The binder covers a surface of the Gram-negative bacterial TonB protein from Roseomonas that combines an exposed β-strand edge with neighbouring helices rich in nonpolar side chains. All structures and binding outcomes described here are computed, not measured.

Target sequence: MRIQGANPGADWMAAFRAWLDRNGYYPQMAAMAGEDGTATVRFTVLKNGRVQDLRLVSRSGSKWLDMGAQAMLRDKTLPPFPEGTRADSTEITLTIDYILIRR

Starting binder: DEFIKLPSFEIIKKYKNGMELKIEVESRINKKGNKIMAEKITEYLPPDSRKYRRAFRRYQREADKIDEEDEDKLIELMLEFNKFVMEGGQ

Here is the predicted structure of the unmutated complex.
């Protein structure tokens, strides 16, 4: 019996959250310069996990953080959609809040 | 927009140089099916030694030589410095 859903749902989101936990980093060029801030990226994930149309939609105030947010996702393969998912792609808006605790 | 909040969790990464990263991820789906992800990356106890400061200055000088439009080279440099710091300056 196949599980059928039109779009990736909670199971895919959980897998992607785990991916972010494993692959997230703080750009050290920014950290050493004392830079923090919030970057927002938007991208499309294909059924096979490939990322398309990645773009920075809100700048953090740090070029290093902005580049890091994009580099974290660019040319990566994210978790694929679960079996039975009908949609070919889904769009993600990702806000990354970089916080530096200096003491 | 009205969002349905999905469960969240966090992980703490510890590095040889004493640095700690806390990564928290929250995800929400609105009624239209749009997926909004919020990631928070907190760095604790940034490395503070002459080794890392000297390396940072060197990398900063190299970055200044690279055309600001050449993002591929800048990203490569950024990732190389990240690796140096995360691996304890090896």
């Amino acid at each position: 019996m196949r599980i059928q859903g039109a779009n990736p749902g909670a199971d895919w989101m959980a897998a992607f959250r785990a991916w972010l936990d494993r692959n997230g980093y703080y750009p050290q060029m920014a950290a050493m310069a004392g830079e923090d801030g919030t970057a927002t990226v938007r991208f499309t994930v294909l059924k096979n996990g490939r990322v398309q149309d990645l773009r920075l939609v809100s700048r953090s105030g740090s070029k290093w953080l902005d580049m890091g947010a994009q580099a974290m996702l660019r040319d990566k393969t994210l978790p694929p959609f679960p079996e039975g998912t009908r949609a070919d792609s889904t769009e993600i808006t990702l806000t990354i809040d970089y916080i530096l605790i200096r003491r | 927009d009205e969002f349905i909040k999905l469960p969240s969790f966090e992980i703490i990464k510890k590095y040889k140089n004493g640095m700690e990263l806390k990564i928290e991820v929250e995800s929400r789906i609105n009624k239209k099916g749009n997926k909004i992800m919020a990631e928070k990356i907190t760095e604790y106890l940034p490395p503070d030694s002459r080794k890392y400061r000297r390396a940072f200055r060197r990398y900063q000088r190299e970055a200044d030589k690279i055309d600001e439009e050449d993002e591929d080279k800048l990203i490569e440099l950024m990732l190389e410095f990240n690796k140096f710091v995360m691996e304890g300056g090896q």

The binder's third strand pairs with the target's backbone from Thr93 to Ile101. Its first two strands lie against the target helix bearing Met13, Arg17 and Leu20, while its two helices cover a patch around target Met29, Trp64 and Met67. Each step modifies the best design so far, and a change carries forward only if predicted binding improves.

Step 1 is L21I, in the second strand, and its predicted effect on binding is neutral. Binder Leu21 only grazes target Tyr25 and Tyr26, and isoleucine grazes Tyr26 alone. With so little contact, the branching of this side chain probably matters little.

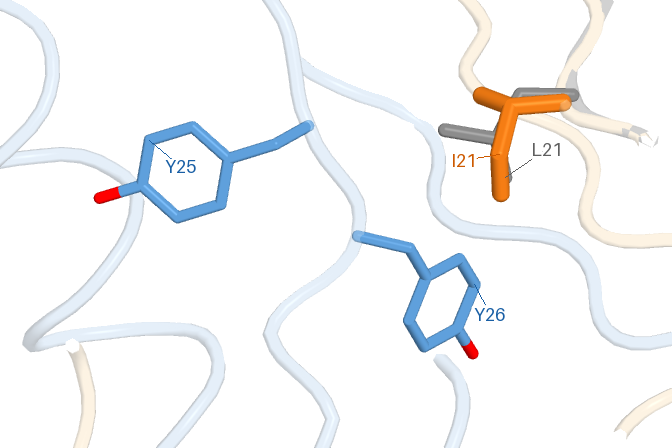
L21I beside target Tyr25 and Tyr26, with the old side chain gray, the new one orange and target residues blue. Dashes in these pictures mark polar contacts in a single prediction; some don't hold up in repeat predictions, and the text doesn't count them.

For step 2, our model suggests that E68W leaves recognition of the target about the same. Binder Glu68, in a loop, gives up a salt bridge to target Lys63, which tryptophan merely brushes. That charge pair appears dispensable.

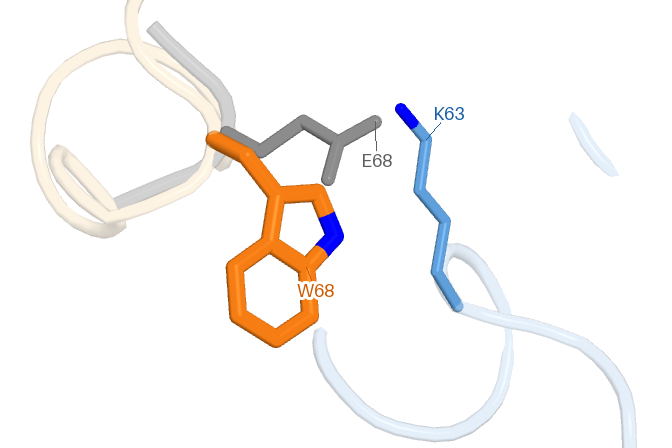
E68W near target Lys63.

The V25Y/V85Q variant of step 3 is predicted to engage the target far less strongly than the best design so far. In the second strand, binder Val25 rests against target Arg17 and Leu20. Tyrosine reaches Met13 and hydrogen-bonds to Arg17 but leaves Leu20, and nearby contacts with target Asp21 and Gly24 disappear. In the second helix, binder Gln85 keeps valine's contact with target Gln28. The bulky ring may disturb the sheet's fit, although neither change is tested alone.

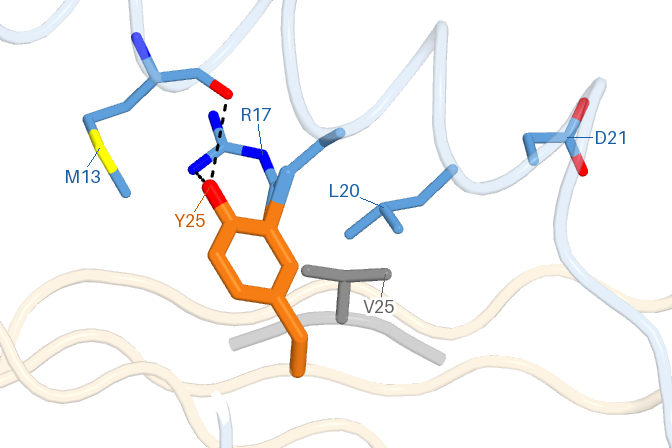
V25Y among target Met13, Arg17, Leu20 and Asp21.

With L45Q/I75E in place at step 4, predicted binding is weaker than for the best design so far. Binder position 45, ending the third strand, stays marginal to the interface. In the second helix, Glu75 retains isoleucine's contacts with target Met67 and Ala71 and adds a salt bridge to Arg74. The bridge may not repay the cost of placing a charge against nonpolar residues, but the paired changes leave the cause uncertain.

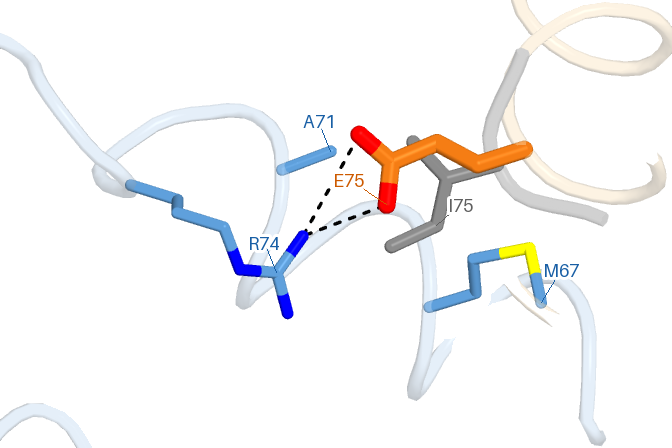
I75E with target Met67, Ala71 and Arg74.

Step 5 is I11Y, which is computed to be neutral for binding. Either side chain at this first-strand position leans on target Asp21, so the larger ring finds no additional partner.

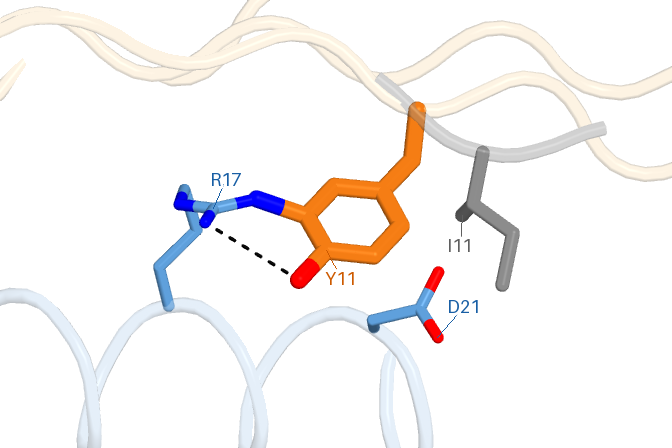
I11Y beside target Arg17 and Asp21.

For step 6, our model suggests that S27V/F81W greatly hinders recognition. Binder Ser27, in the second strand, hydrogen-bonds to target Arg17, and Phe81, in the second helix, nestles against target Gln28, Met29 and Met32. The variant cannot be placed reliably on the target, so its contacts are unknown. Losing the hydroxyl, enlarging the ring, or both could be responsible.

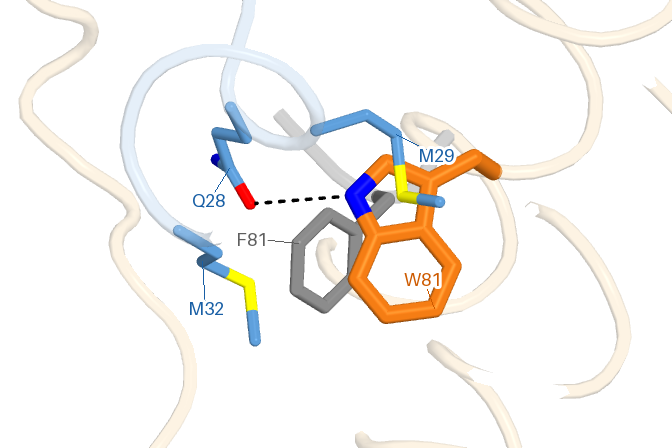
F81W with target Gln28, Met29 and Met32.

The K40L/E43P variant of step 7 is expected to bind less strongly than the best design so far. In the third strand, binder Glu43 makes backbone hydrogen bonds with target Ile99 and Ile101, whereas proline only skims Ile101. The binder shifts, and Leu40 trades lysine's side-chain contact with target Ile99 for the backbone pairing formerly held by binder Ile41. Proline lacks a backbone NH and suits strands poorly, making it the likelier, though unproven, cause.

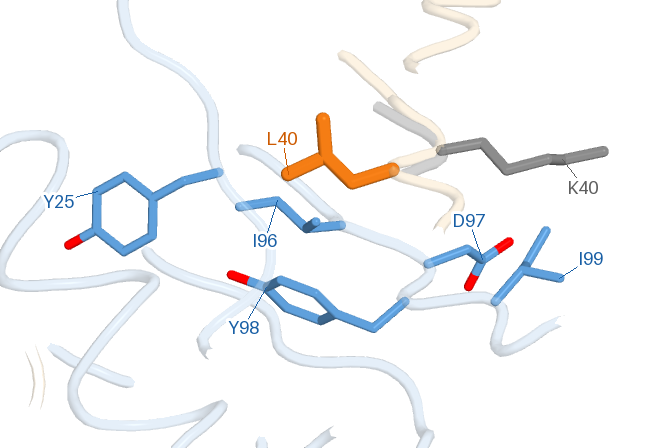
K40L near target Tyr25 and the strand from Ile96 to Ile99.

With E39R in place at step 8, modelled binding is weaker. Binder Glu39, midway along the third strand, lies against target Leu20 and Ile96 and pairs with the backbone of Thr95 and Asp97. Arginine keeps only the Thr95 pairing, suggesting that its length or positive charge fits this site poorly.

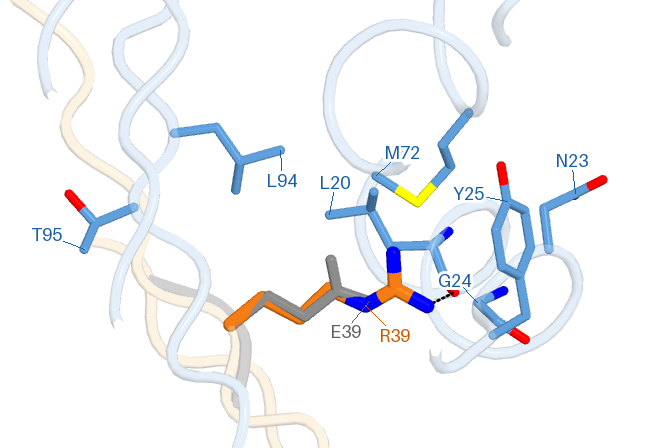
E39R with surrounding target residues, including Leu20, Leu94 and Thr95.

Step 9 is I41A, and its predicted effect is strongly unfavorable. Binder Ile41 reaches from the third strand to target Gly24, Tyr25, Tyr26, Ile96 and Tyr98, while its backbone pairs with Asp97 and Ile99. Alanine loses all of this as the binder shifts, and just brushes target Asp21. This single change suggests that nonpolar bulk here anchors the strand.

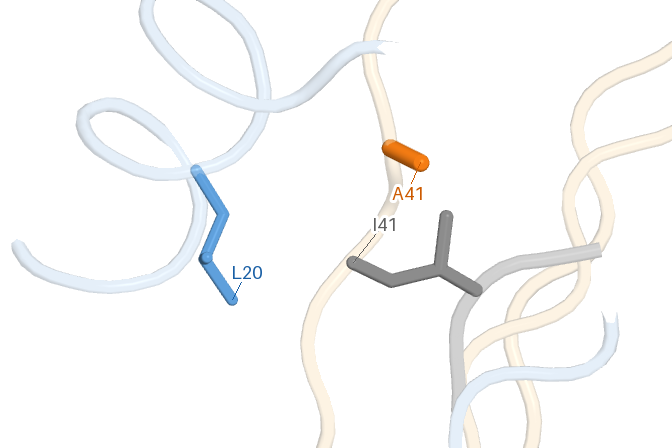
I41A near target Leu20, with the old binder laid onto the new pose.

For step 10, our model suggests that Y52F/F81L sharply impairs recognition. Binder Tyr52, in the first helix, hardly reaches target Met32, whereas Phe81 sits against target Gln28, Met29 and Met32. No dependable arrangement emerges for this variant. Both pairs that replace Phe81 thus fare badly, which points to phenylalanine's shape without isolating it.

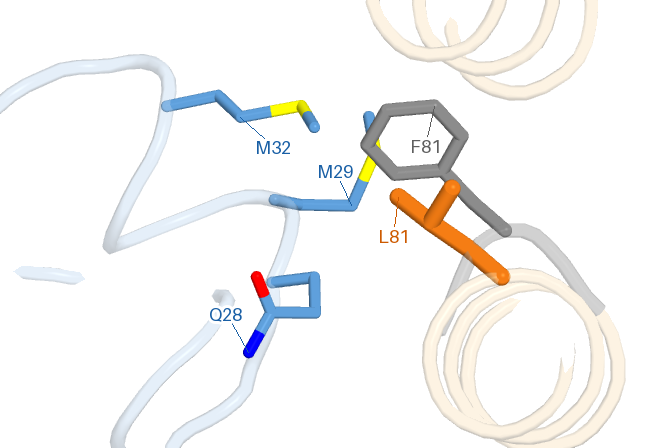
F81L with target Gln28, Met29 and Met32.

The E43Q variant of step 11 is predicted to engage the target about as strongly as the best design so far, still the starting binder. Glutamine preserves glutamate's contacts with target Tyr26 and Leu100, its hydrogen bond to Gln28 and its strand pairing. The negative charge therefore seems unnecessary.

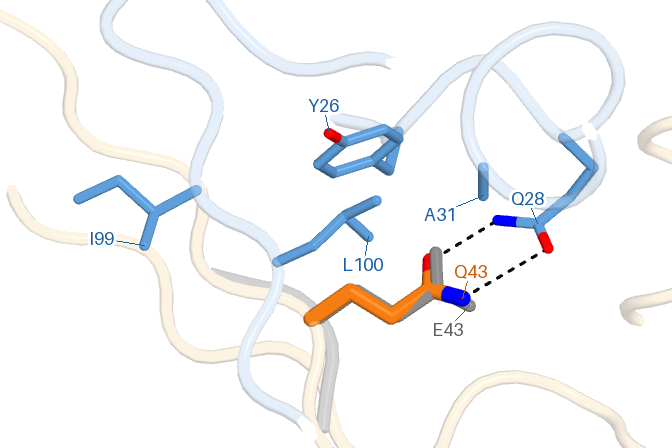
E43Q among target Tyr26, Gln28, Ile99 and Leu100.

With E43L in place at step 12, predicted binding is stronger, and this variant becomes the best design so far. The binder shifts, and Leu43 lies against target Ile99 and Ile101 without glutamate's hydrogen bonds. Binder Leu6, Pro7 and Phe9 gain contacts with target Gly9, Ala10 and Met13, respectively, while binder Lys40 takes up the contacts Glu39 had. Leucine plausibly suits this nonpolar stretch, though the rearrangement makes the gain hard to assign to any one contact.

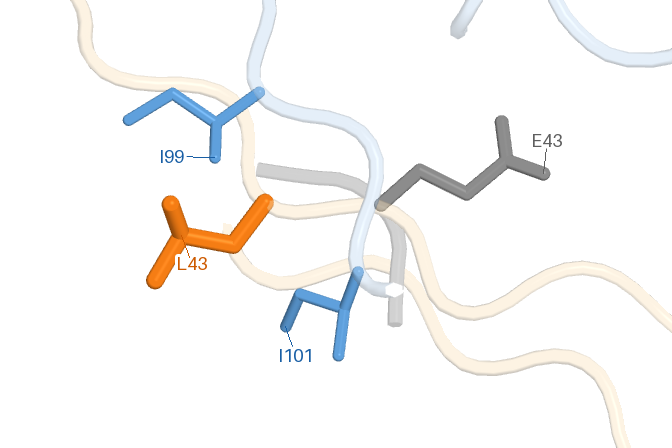
E43L beside target Ile99 and Ile101, with the old binder laid onto the new pose.

Step 13 adds K40H/L45D to the E43L design, with a neutral predicted effect. Binder Lys40 touches target Leu20 and Ile96 and pairs with Thr95 and Asp97; histidine, in a shifted complex, only rests against Asp97. Binder Leu45 contacts target Ile101 and Arg103, and aspartate forms backbone hydrogen bonds there and a salt bridge to Arg103. Gains and losses may cancel, and neither change is kept.

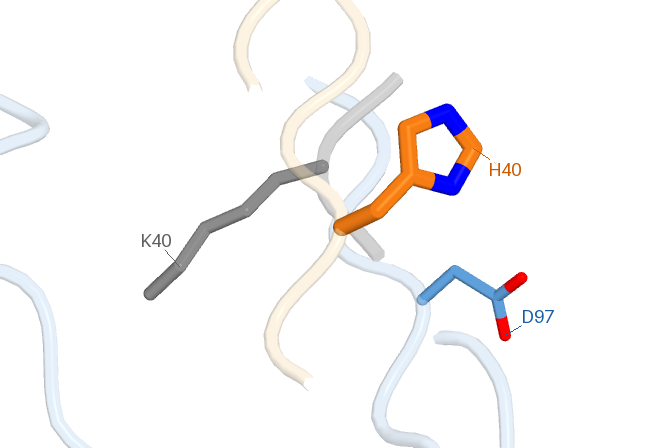
K40H beside target Asp97, with the old binder laid onto the new pose.

For step 14, our model suggests that K40E/D72P greatly hinders recognition. Binder Glu40 loses lysine's strand pairing and sits close to the like charge of target Asp97. In the second helix, proline removes the salt bridge from binder Asp72 to target Arg74, and the binder moves. Repulsion and the lost bridge could each contribute.

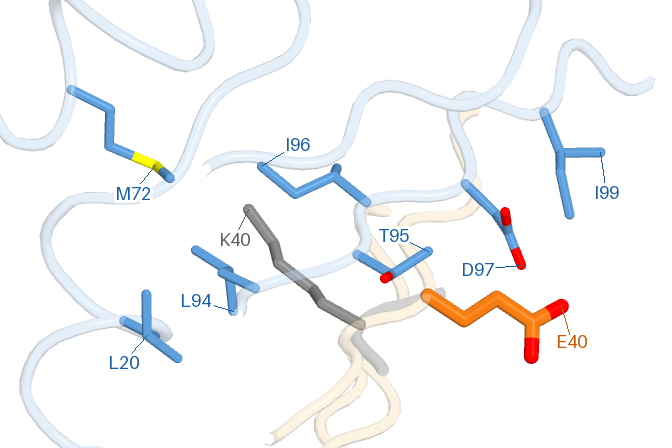
K40E with nearby target residues, including Leu20, Ile96 and Asp97.

The N82W variant of step 15 is expected to engage the target less strongly than the best design so far. Binder Asn82, in the second helix, hydrogen-bonds to the backbone of target Gln28. Tryptophan spreads over target Tyr25, Tyr26 and Gln28 but forfeits that bond. A well-placed amide seems to be worth more here than broader contact.

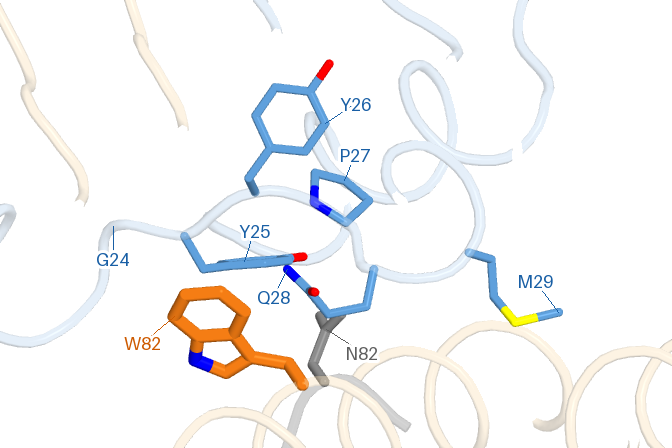
N82W against the target segment from Gly24 to Met29.

With I36L/M37L in place at step 16, computed binding is stronger, and both changes join E43L in the best design so far. Beforehand, binder Ile36 contacts target Thr90 and Ile92 and pairs with Glu91 and Thr93, while Met37 scarcely participates. Afterwards Leu36 recedes, and Leu37 settles among target Met13, Phe16, Ile92 and Leu94, pairing with Thr93 and Thr95. The third strand thus regains its starting alignment. Leucine's fit in this nonpolar pocket may explain the gain, but the credit belongs to the pair.

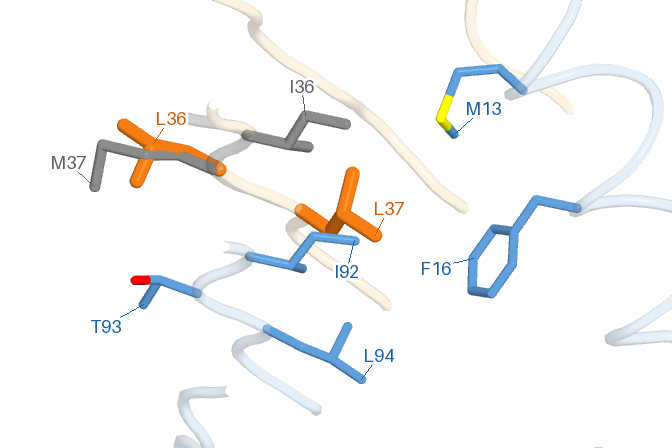
I36L/M37L with target Met13, Phe16, Ile92, Thr93 and Leu94, the old binder laid onto the new pose.

Step 17 is L6I/L79I, which is predicted to be unfavorable for binding. Binder position 6, in a loop, moves from target Gly9 to Met13, and binder Phe9 loses its hold on Met13 and Leu20. In the second helix, Ile79 fails to keep leucine's contact with target Tyr25. Branching closer to the backbone may spoil the fit at either site.

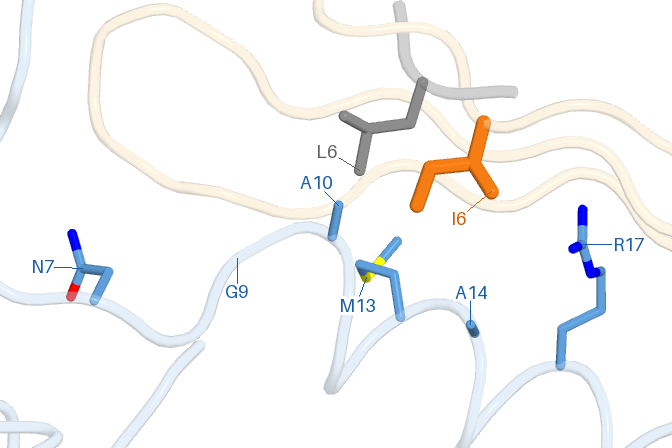
L6I near target Gly9, Ala10, Met13 and Arg17.

For step 18, our model suggests that K13R/I23M hinders recognition. Binder Lys13, in the first strand, hydrogen-bonds to the backbone of target Asp21, which arginine only grazes. In the second strand, Met23 touches target Gly24 as isoleucine does. Contacts with target Trp12 and Glu91 also vanish, so the cost may extend beyond the lost bond, and neither change can be singled out.

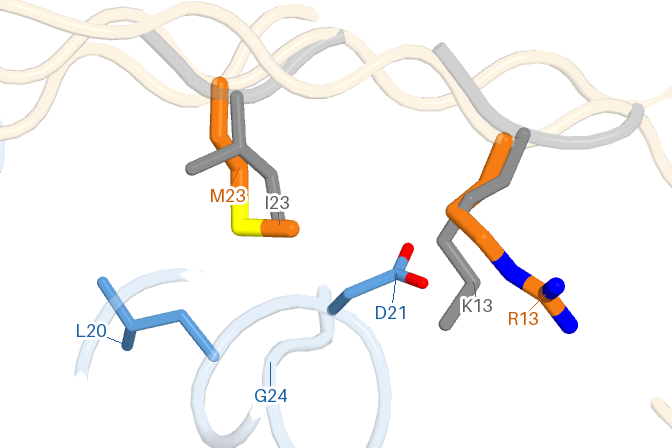
K13R/I23M with target Leu20, Asp21 and Gly24.

The best design overall carries I36L/M37L/E43L. It is predicted to bind far better than the starting binder, with a confidently modelled interface.

Final binder: DEFIKLPSFEIIKKYKNGMELKIEVESRINKKGNKLLAEKITLYLPPDSRKYRRAFRRYQREADKIDEEDEDKLIELMLEFNKFVMEGGQ

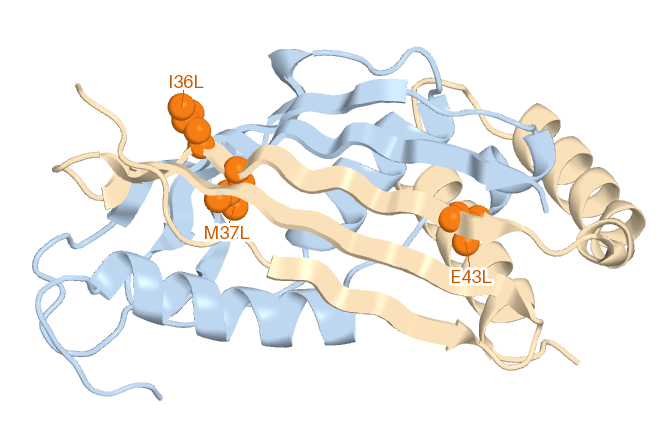
The whole final complex, with the target pale blue, the binder pale orange and side chains that differ from the start as orange spheres.

The predictions favor a binder that pairs a continuous strand with the target from Glu91 to Arg103 and supports it with nonpolar side chains. Binder Leu37, introduced together with Leu36, fills the pocket by target Phe16 and Leu94. Binder Ile41 supplies bulk among target Tyr26, Ile96 and Tyr98, and Leu43 ends up against target Tyr26 and Leu100. On the helical side, they favor keeping binder Phe81 against target Met29 and Met32 and the small amide of Asn82 bonded to the target backbone. Paired changes more tentatively support a compact Val25 and a nonpolar Ile75 in the binder.

The predictions disfavor alanine at binder position 41, arginine at 39 and tryptophan at 82. With less certainty, they also argue against replacing Phe81, putting proline in the pairing strand or placing an acid beside target Asp97. Variants that gain a salt bridge show no predicted improvement, so the better prospect lies in closely fitting nonpolar side chains along a well-paired backbone.